Designing a minibinder against an actinomycete acyl carrier protein

The binding site on this acyl carrier protein from Actinomycetes posed a problem of mixed chemistry. Leucine, valine, isoleucine and proline side chains lay among polar groups and exposed backbone, so a binder had to cover nonpolar surface without stranding groups that would otherwise hydrogen-bond to water.

Target sequence: MTDATTGTDTVTQTITDFIRQRCLDGDPKGELKPDTPLLAWGVLNSLNTVLLLNHIHDELGVTVPPSRINARDLKNVRAIASAVRAVAAETGS

Starting binder, a helical protein of 71 residues: SSSEAEEIFEKDLKLLMKFAQNVVENRGHIDEKELRKLVRKLAEKNGVSPEEAEKGIKEWVKYIRRLKAKQ

This is the structural model for those sequences.
């Protein structure tokens, strides 16, 4: 069972690590927050979104379907993590 | 503005997702020439290099295959 001791779960950490590494050059100033507007900042775009989706599959075994791939669900790390958890609940048990 | 960026993102992604959905629904092969044309057009629009566009094409092929495998 996930607890609050770390403040971050594996899903959120997987997404954060991708954005930090790929898009923010490690994020040395610690600017990335769960609500950072990834689309508005140009961090995430239509072309690099697929890299994130494949990373999620590679690390978590979750294949995010096309119905979840939109600006609302991808606008920040919090939204992406919610979409991933919802998909995992639908396909796993 | 952030609203404009979201609108461009949605429009561009809709084209790519429609391509992916059609491949999955029709159990067809992935037409890499069609995918390349689409990705190249979006890359030019967004100022993305040809090298990054090519990587994107390969990643889209991988993603679509994963979608098909979930069926």
């Amino acid at each position: 069972m996930t607890d609050a001791t770390t403040g971050t779960d594996t899903v959120t950490q997987t997404i954060t690590d991708f954005i930090r590494q790929r898009c923010l050059d490690g994020d040395p100033k610690g600017e990335l927050k769960p609500d950072t507007p990834l689309l508005a900042w140009g961090v995430l775009n239509s072309l690099n979104t697929v890299l994130l989706l494949n990373h999620i599959h590679d690390e978590l075994g979750v294949t995010v379907p096309p119905s979840r791939i939109n600006a609302r669900d991808l606008k920040n790390v919090r939204a992406i993590a919610s979409a991933v958890r919802a998909v995992a609940a639908e396909t796993g048990s | 503005s952030s609203s404009e960026a979201e609108e461009i993102f949605e429009k561009d992604l809709k084209l790519l997702m429609k391509f992916a959905q059609n491949v999955v629904e029709n159990r067809g092969h992935i037409d890499e020439k069609e995918l390349r044309k689409l990705v190249r057009k979006l890359a030019e629009k967004n100022g993305v290099s040809p090298e990054e566009a090519e990587k994107g094409i390969k990643e889209w092929v991988k993603y679509i295959r994963r979608l098909k495998a979930k069926q």

All structures and binding effects here came from calculation, not experiment. Each design was built on the best one so far, called the baseline, and compared with it. Target residues are labelled as such, and all others belong to the binder.

1. The first design combined F9→L and E52→D. In helix 1, F9 had rested against target L39, N45, S46, A71 and L74, while E52 in helix 3 had formed a salt bridge with target R22. Predicted binding was about the same, and the baseline stayed. L9 kept the first three contacts and D52 had no steady partner, suggesting that the salt bridge was dispensable.

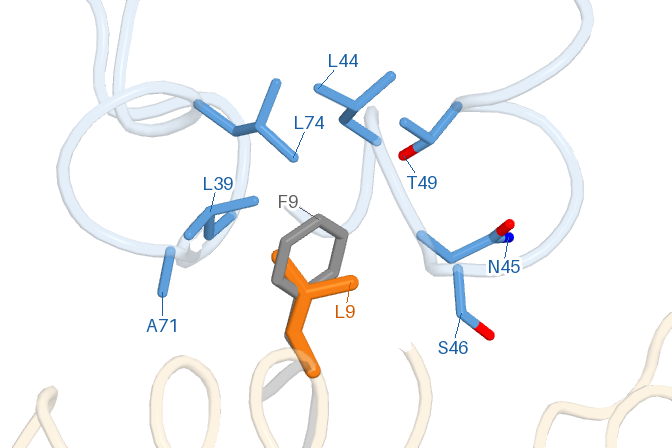
F9→L near target L39, N45, S46, A71 and L74, with the old side chain gray, the new one orange and target residues blue. In every panel, a dashed line is a polar contact in that particular model; the description keeps to bonds found in a majority of the models.

2. N22→K changed a helix 1 residue with no lasting target contact, and E59→L changed a helix 3 residue that had touched target V50 and L51 and hydrogen-bonded to target N54. The calculation favored the pair, which became the baseline. L59 lay against target V50; elsewhere, L16 and N46 reached target L47, and W60 hydrogen-bonded to the backbone of target S46. Removing a charge from a nonpolar patch plausibly helped, though neither replacement was tested alone.

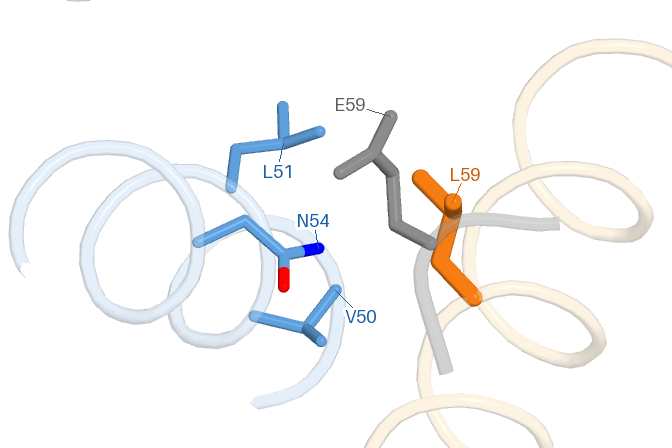
E59→L beside target V50, L51 and N54.

3. E10→L came with I57→V. E10 had contacted target N70 and A71, hydrogen-bonding to the latter's backbone, whereas I57 had only grazed target L47. The result was a predicted loss, and neither was kept. L10 made no steady contact, and V57 still only grazed the target. Leucine may have suited this polar spot poorly, or the smaller valine may have loosened the binder's own packing.

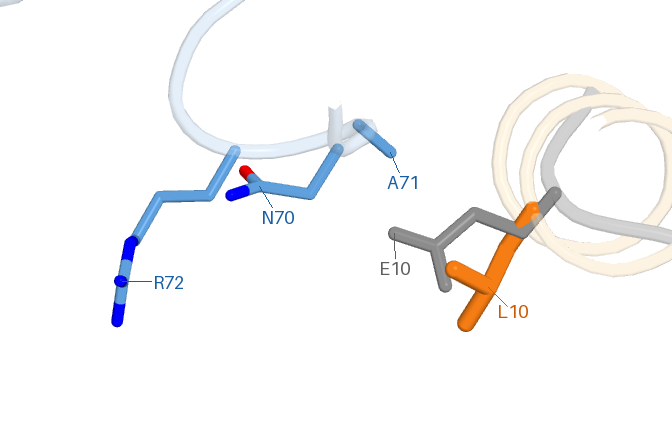
E10→L with target N70, A71 and R72.

4. Next came E6→N and Y63→H. E6 in helix 1 had touched target A71; Y63 in helix 3 had covered target V50, L53 and T63 and hydrogen-bonded to the backbone of target V64. This was a poorer predicted binder and was set aside. N6 kept its contact, and H63 kept the hydrogen bond but packed only against target L53. The smaller, more polar ring probably covered the patch less well.

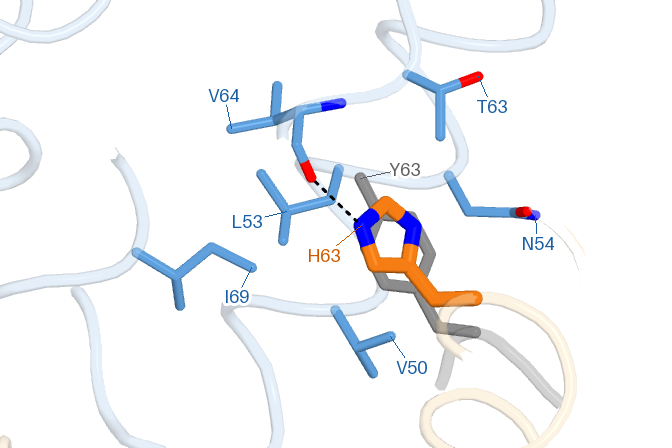
Y63→H among target V50, L53, T63 and V64.

5. This design joined E10→F, W60→E and Y63→N. E10 and Y63 had hydrogen-bonded to the backbone at target A71 and V64, respectively, and W60 in helix 3 had spanned target T49, V50, L53 and I69. The calculation strongly disfavored the set, leaving the baseline in place. F10 reached target L39, I69, N70 and A71, but E60 held only target V50 and N63 made glancing contacts. Losing two aromatic side chains from a largely nonpolar surface was the likely cost.

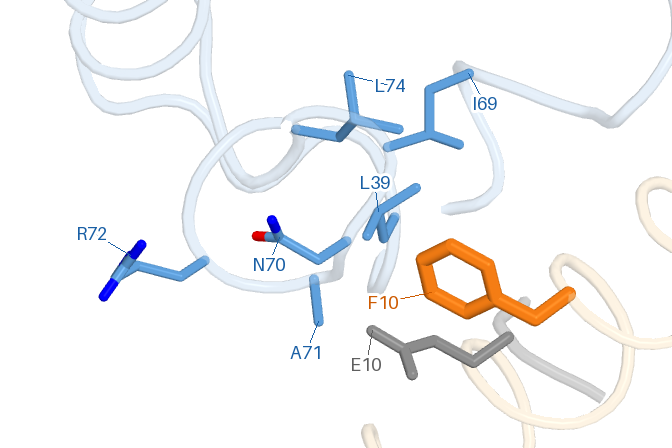
E10→F near target L39, I69, N70 and A71.

6. E6→K reversed a charge beside target A71, and A53→L enlarged a helix 3 residue that had scarcely reached target L47. Together they were predicted to destabilize the complex and were dropped. K6 still touched target A71. L53 and V48 now met target L47, but L42 and N46 lost it, so the added bulk may have displaced helix 2. The charge reversal could also have contributed.

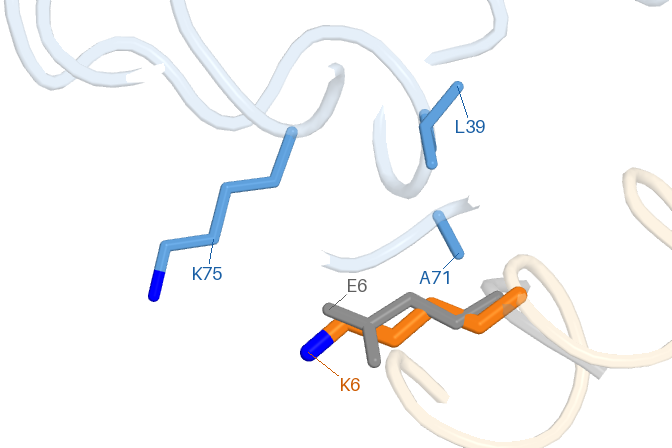
E6→K with target L39, A71 and K75.

7. F9→Y, Y63→V and K70→Q were tried together. F9 had sat among seven target residues, including L39, A71 and L74; Y63 had bridged target V50, L53, T63 and V64; and K70 had brushed target T63. A predicted loss left the baseline unchanged. Y9 retained all its neighbours except target T49, and Q70 stayed peripheral. V63 kept only target V50 and lost the backbone hydrogen bond, making it the likeliest cause.

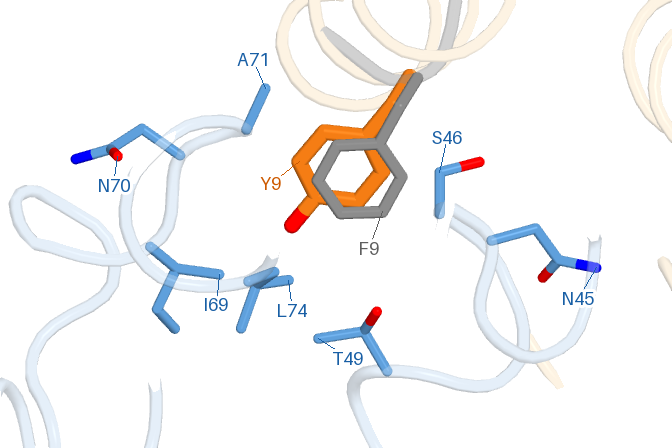
F9→Y among target N45, S46, T49, N70, A71 and L74.

8. M17→K altered a helix 1 residue at the fringe of target I69, while W60→E removed the indole that had covered target T49, V50, L53 and I69. The predicted loss was large, and both were discarded. K17 skimmed target S67, and E60 touched only target V50, losing the hydrogen bond to target S46. L13, L59 and Y63 also lost contacts. A carboxylate was presumably a poor substitute for a broad ring that had supported the surrounding packing.

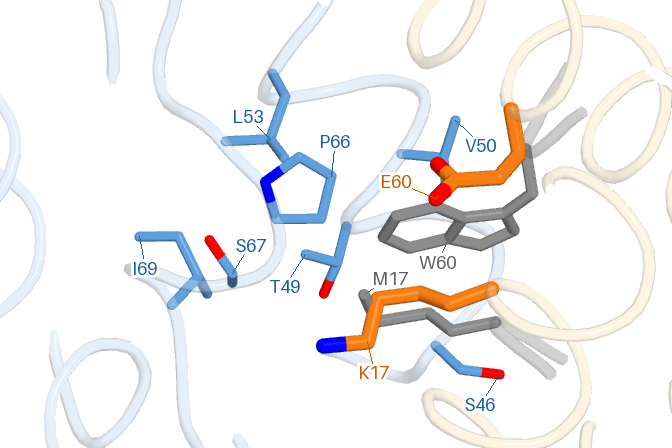
W60→E and M17→K with target S46, T49, V50, L53, S67 and I69.

9. D12→T in helix 1 and V48→Q in a loop changed residues in faint contact with target S46 and L47, respectively. The calculation showed little preference, so the baseline remained. T12 hydrogen-bonded to target S46 and Q48 to target N45. Such bonds may bring little net benefit when they merely replace bonds to water.

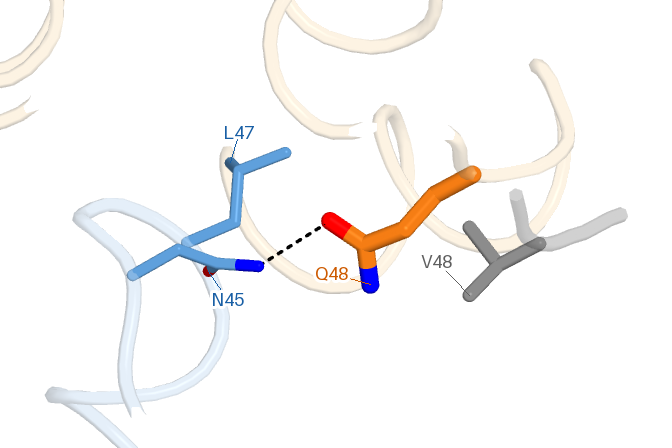
V48→Q beside target N45 and L47.

10. Both G56→R and L67→I lay in helix 3. G56 had hardly reached target L47 and V50, and L67 had leaned on target T63, P65 and P66. This better predicted binder became the baseline. R56 packed against target L47 and L51, I67 kept target T63 and P66, and Y63 lost target V50. Replacing glycine may have filled a gap and steadied the helix, although the two replacements' shares were not separated.

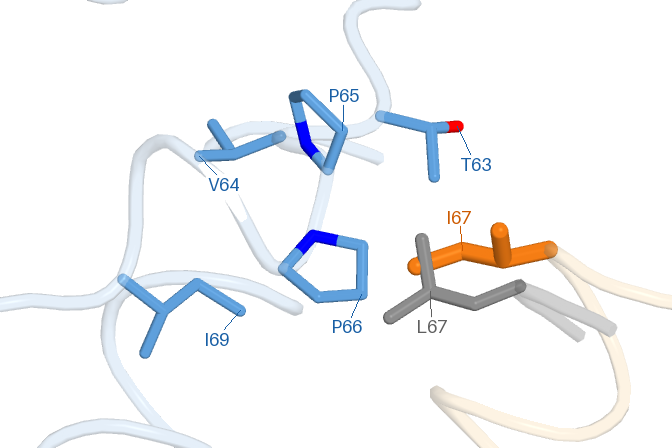
L67→I near target T63, P65 and P66.

11. E6→I, F9→P and E10→K changed three helix 1 residues that between them had covered target L39, N45, S46, N70, A71 and L74. They were predicted to destabilize the complex severely and were not retained. The binder adopted a different pose, with P9 and K10 lacking steady contacts and the backbone of I6 hydrogen-bonding to target N54 and D58. Proline probably disturbed the helix as well as removing the ring, though two acidic side chains were lost too.

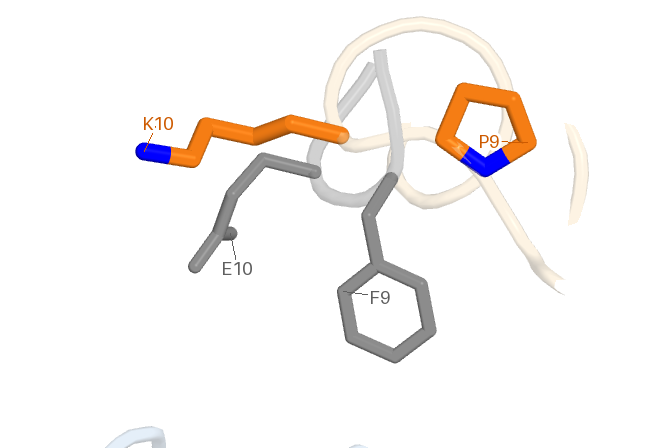
F9→P and E10→K, with the old binder laid onto the new pose and no target residue near enough to draw.

12. E4→P in helix 1 and P50→L in helix 3 involved residues without lasting target contacts. The calculated effect was roughly neutral, and the baseline stood. Neither new side chain engaged the target, though A5 gained target A40 and N46 hydrogen-bonded to target N45. Proline was probably tolerated because a helix's first turn does not need its backbone NH groups for helical hydrogen bonds.

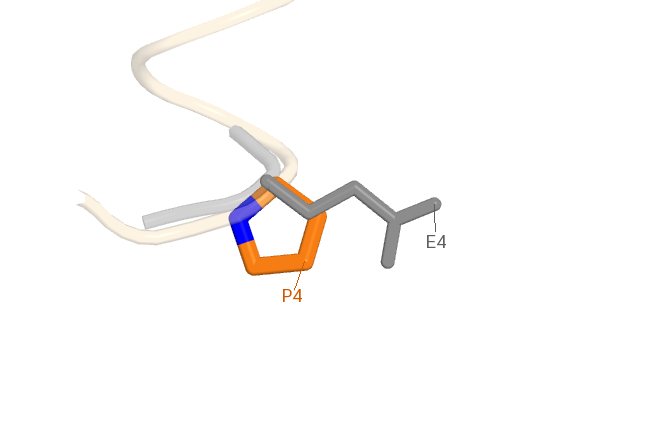
E4→P, with no target residue close enough to be shown.

13. N46→I was paired with L59→Y. N46 in helix 2 had lain against target N45 and L47, and L59 against target V50. Predicted binding hardly moved, so neither was adopted. I46 only brushed target S46, whereas Y59 covered target V50 and L51. Position 59 seemed to have room for a ring, although a gain there could have masked a loss at position 46.

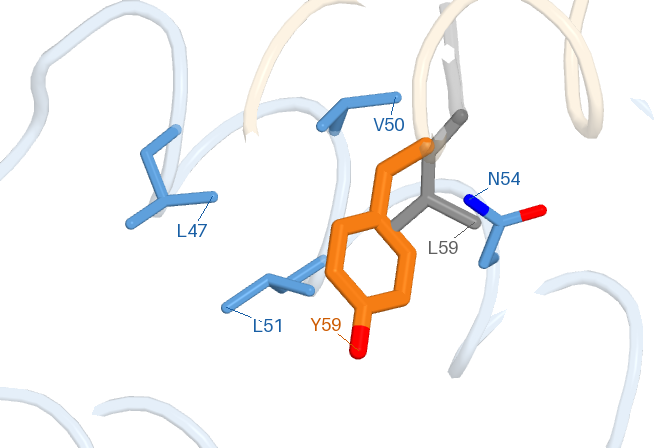
L59→Y with target L47, V50, L51 and N54.

14. This design carried E10→D, D12→P and K70→M. E10 had engaged target N70 and A71, while D12 and K70 had grazed target S46 and T63, respectively. With no clear predicted gain or loss, the baseline was retained. D10 preserved the hydrogen bond to the backbone of target A71, P12 met target S46, and M70 met target T63. The shorter acid appeared adequate, but the contacts did not explain why a proline within the helix was tolerated.

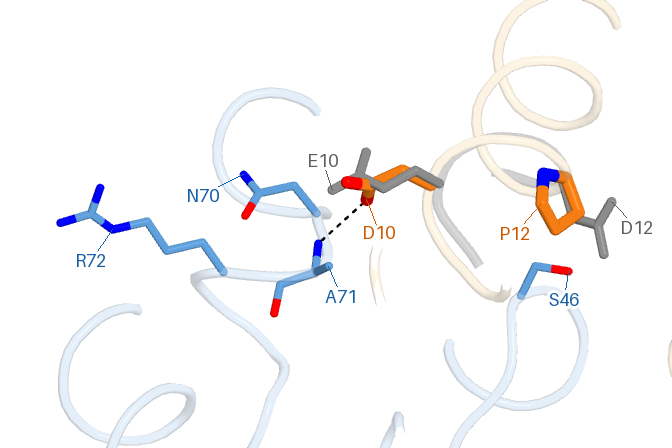
E10→D and D12→P near target S46, N70 and A71.

15. E4→P returned alongside L13→I and M17→L, all in helix 1. Of the old residues, only L13 had held a steady contact, with target I69. The design gave a predicted gain, and all three entered the baseline. I13 touched target S46 and I69, L17 reached target P66, and A5 gained target A40, while P4 stayed clear. Since P4 had appeared in a neutral design, a better fit at positions 13 and 17 was the likelier explanation.

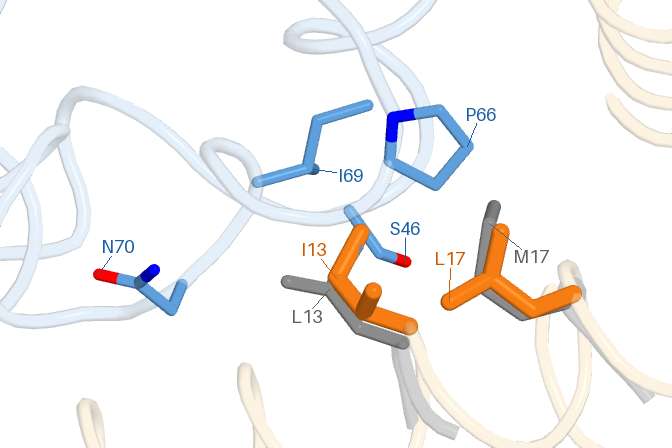
L13→I and M17→L beside target S46, P66 and I69.

16. E25→D shortened a helix 1 residue with no steady target partner, and R66→Y replaced a helix 3 residue resting on target H57. The result was a much poorer predicted binder, which was not pursued. D25 remained out of contact and Y66 still met target H57, but L16 lost target S46 and L47, and L17 lost target P66. Aspartate's low helix propensity or the loss of arginine's charge might have shifted the binder; the local contacts did not settle it.

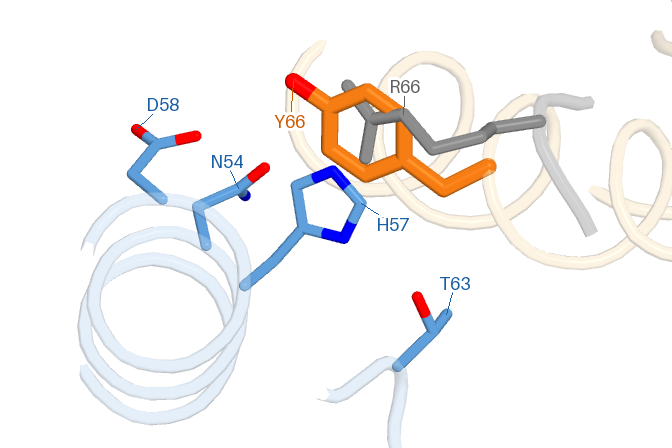
R66→Y among target N54, H57, D58 and T63.

17. A5→M enlarged a residue touching target A40, and E10→S shortened the one engaging target N70 and the backbone of target A71. The calculation placed this design about level with the baseline, which stayed. M5 kept target A40, while S10 only skimmed target A71. The hydrogen bond from position 10 therefore seemed nonessential, at least with a small polar residue there and methionine nearby.

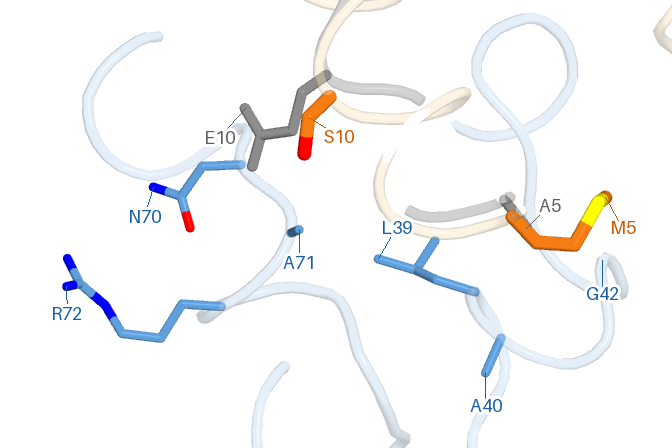
A5→M and E10→S with target A40, N70 and A71.

18. L16→E accompanied Y63→L. L16 had contacted target S46 and L47; Y63 had covered target L53, T63 and V64, hydrogen-bonding to the last one's backbone. The pair was disfavored by the calculation and left behind. E16 hydrogen-bonded to target S46 but gave up target L47, and L63 touched target L53 and N54 without the backbone bond. Either reduced nonpolar cover at position 16 or the missing tyrosine could have been responsible.

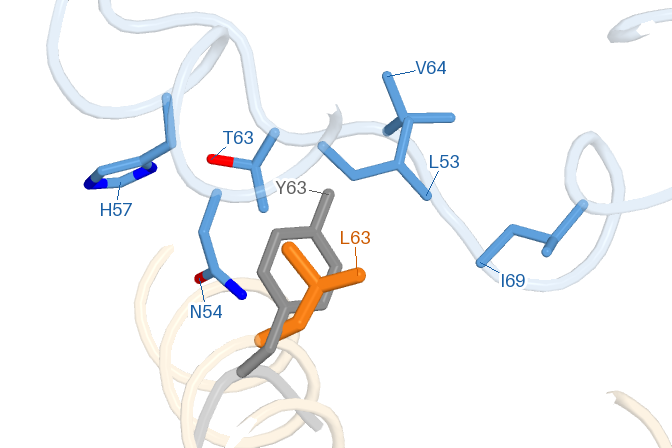
Y63→L near target L53, N54, T63 and V64.

19. V48→W was combined with R56→V. V48 had lightly touched target L47, and R56 had lain across target L47 and L51, near the like charge of target R22. Predicted binding was essentially unchanged, and the baseline held. W48 spread over target L47, N48 and L51, and V56 met target L47 and V50. Contacts lost by E6, E10 and L16 may have offset the added packing.

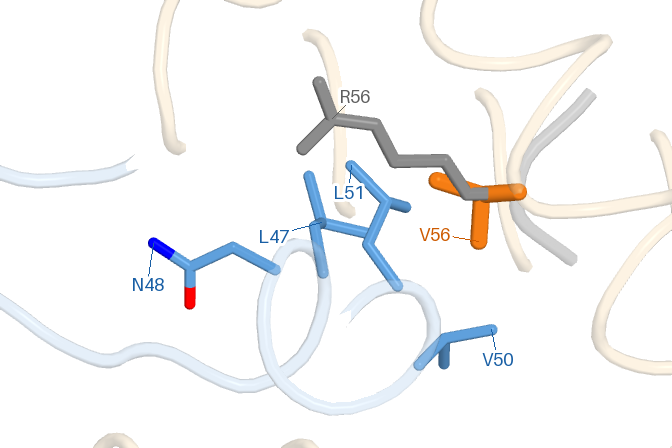
R56→V beside target L47, N48, V50 and L51.

The best design overall was design 15, a far better predicted binder than the start, with a confidently modelled interface. It carried N22→K and E59→L from design 2, G56→R and L67→I from design 10, and its own E4→P, L13→I and M17→L.

Final sequence: SSSPAEEIFEKDIKLLLKFAQKVVENRGHIDEKELRKLVRKLAEKNGVSPEEAEKRIKLWVKYIRRIKAKQ

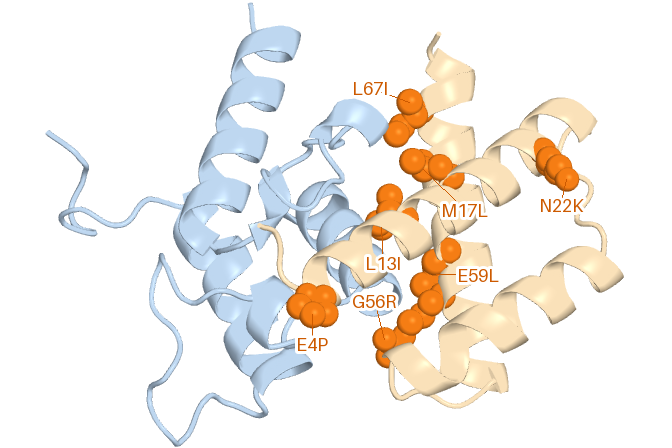
The whole final complex, with the target pale blue, the binder pale orange and side chains that differ from the start as orange spheres.

Because replacements always came in groups, preferences at single positions remained inferences. The predictions favored an aromatic centre on helix 3, with W60 over target V50 and I69, and Y63 against target L53 and hydrogen-bonded to the backbone of target V64. Around it they favored an uncharged, largely nonpolar residue at 59, a side chain in place of glycine at 56, isoleucine at 67 near target P66, and retention of R66 beside target H57.

On helix 1, the favored arrangement placed aliphatic residues at 13, 16 and 17 against target I69, L47 and P66, respectively. Position 9 accepted phenylalanine or leucine, and position 10 accepted glutamate, aspartate or serine. From helix 2, L42 and N46 helped cover target L47, with N46 also hydrogen-bonding to the target's N45 to L47 stretch, although it proved replaceable in one design.

The calculation disfavored every design that put glutamate at 60 or 16, replaced Y63 or E6, or placed proline at 9. Extra hydrogen bonds or bulk at the rim generally brought no predicted gain. Overall, the predictions favored keeping the aromatic centre intact and fitting nonpolar side chains closely around it.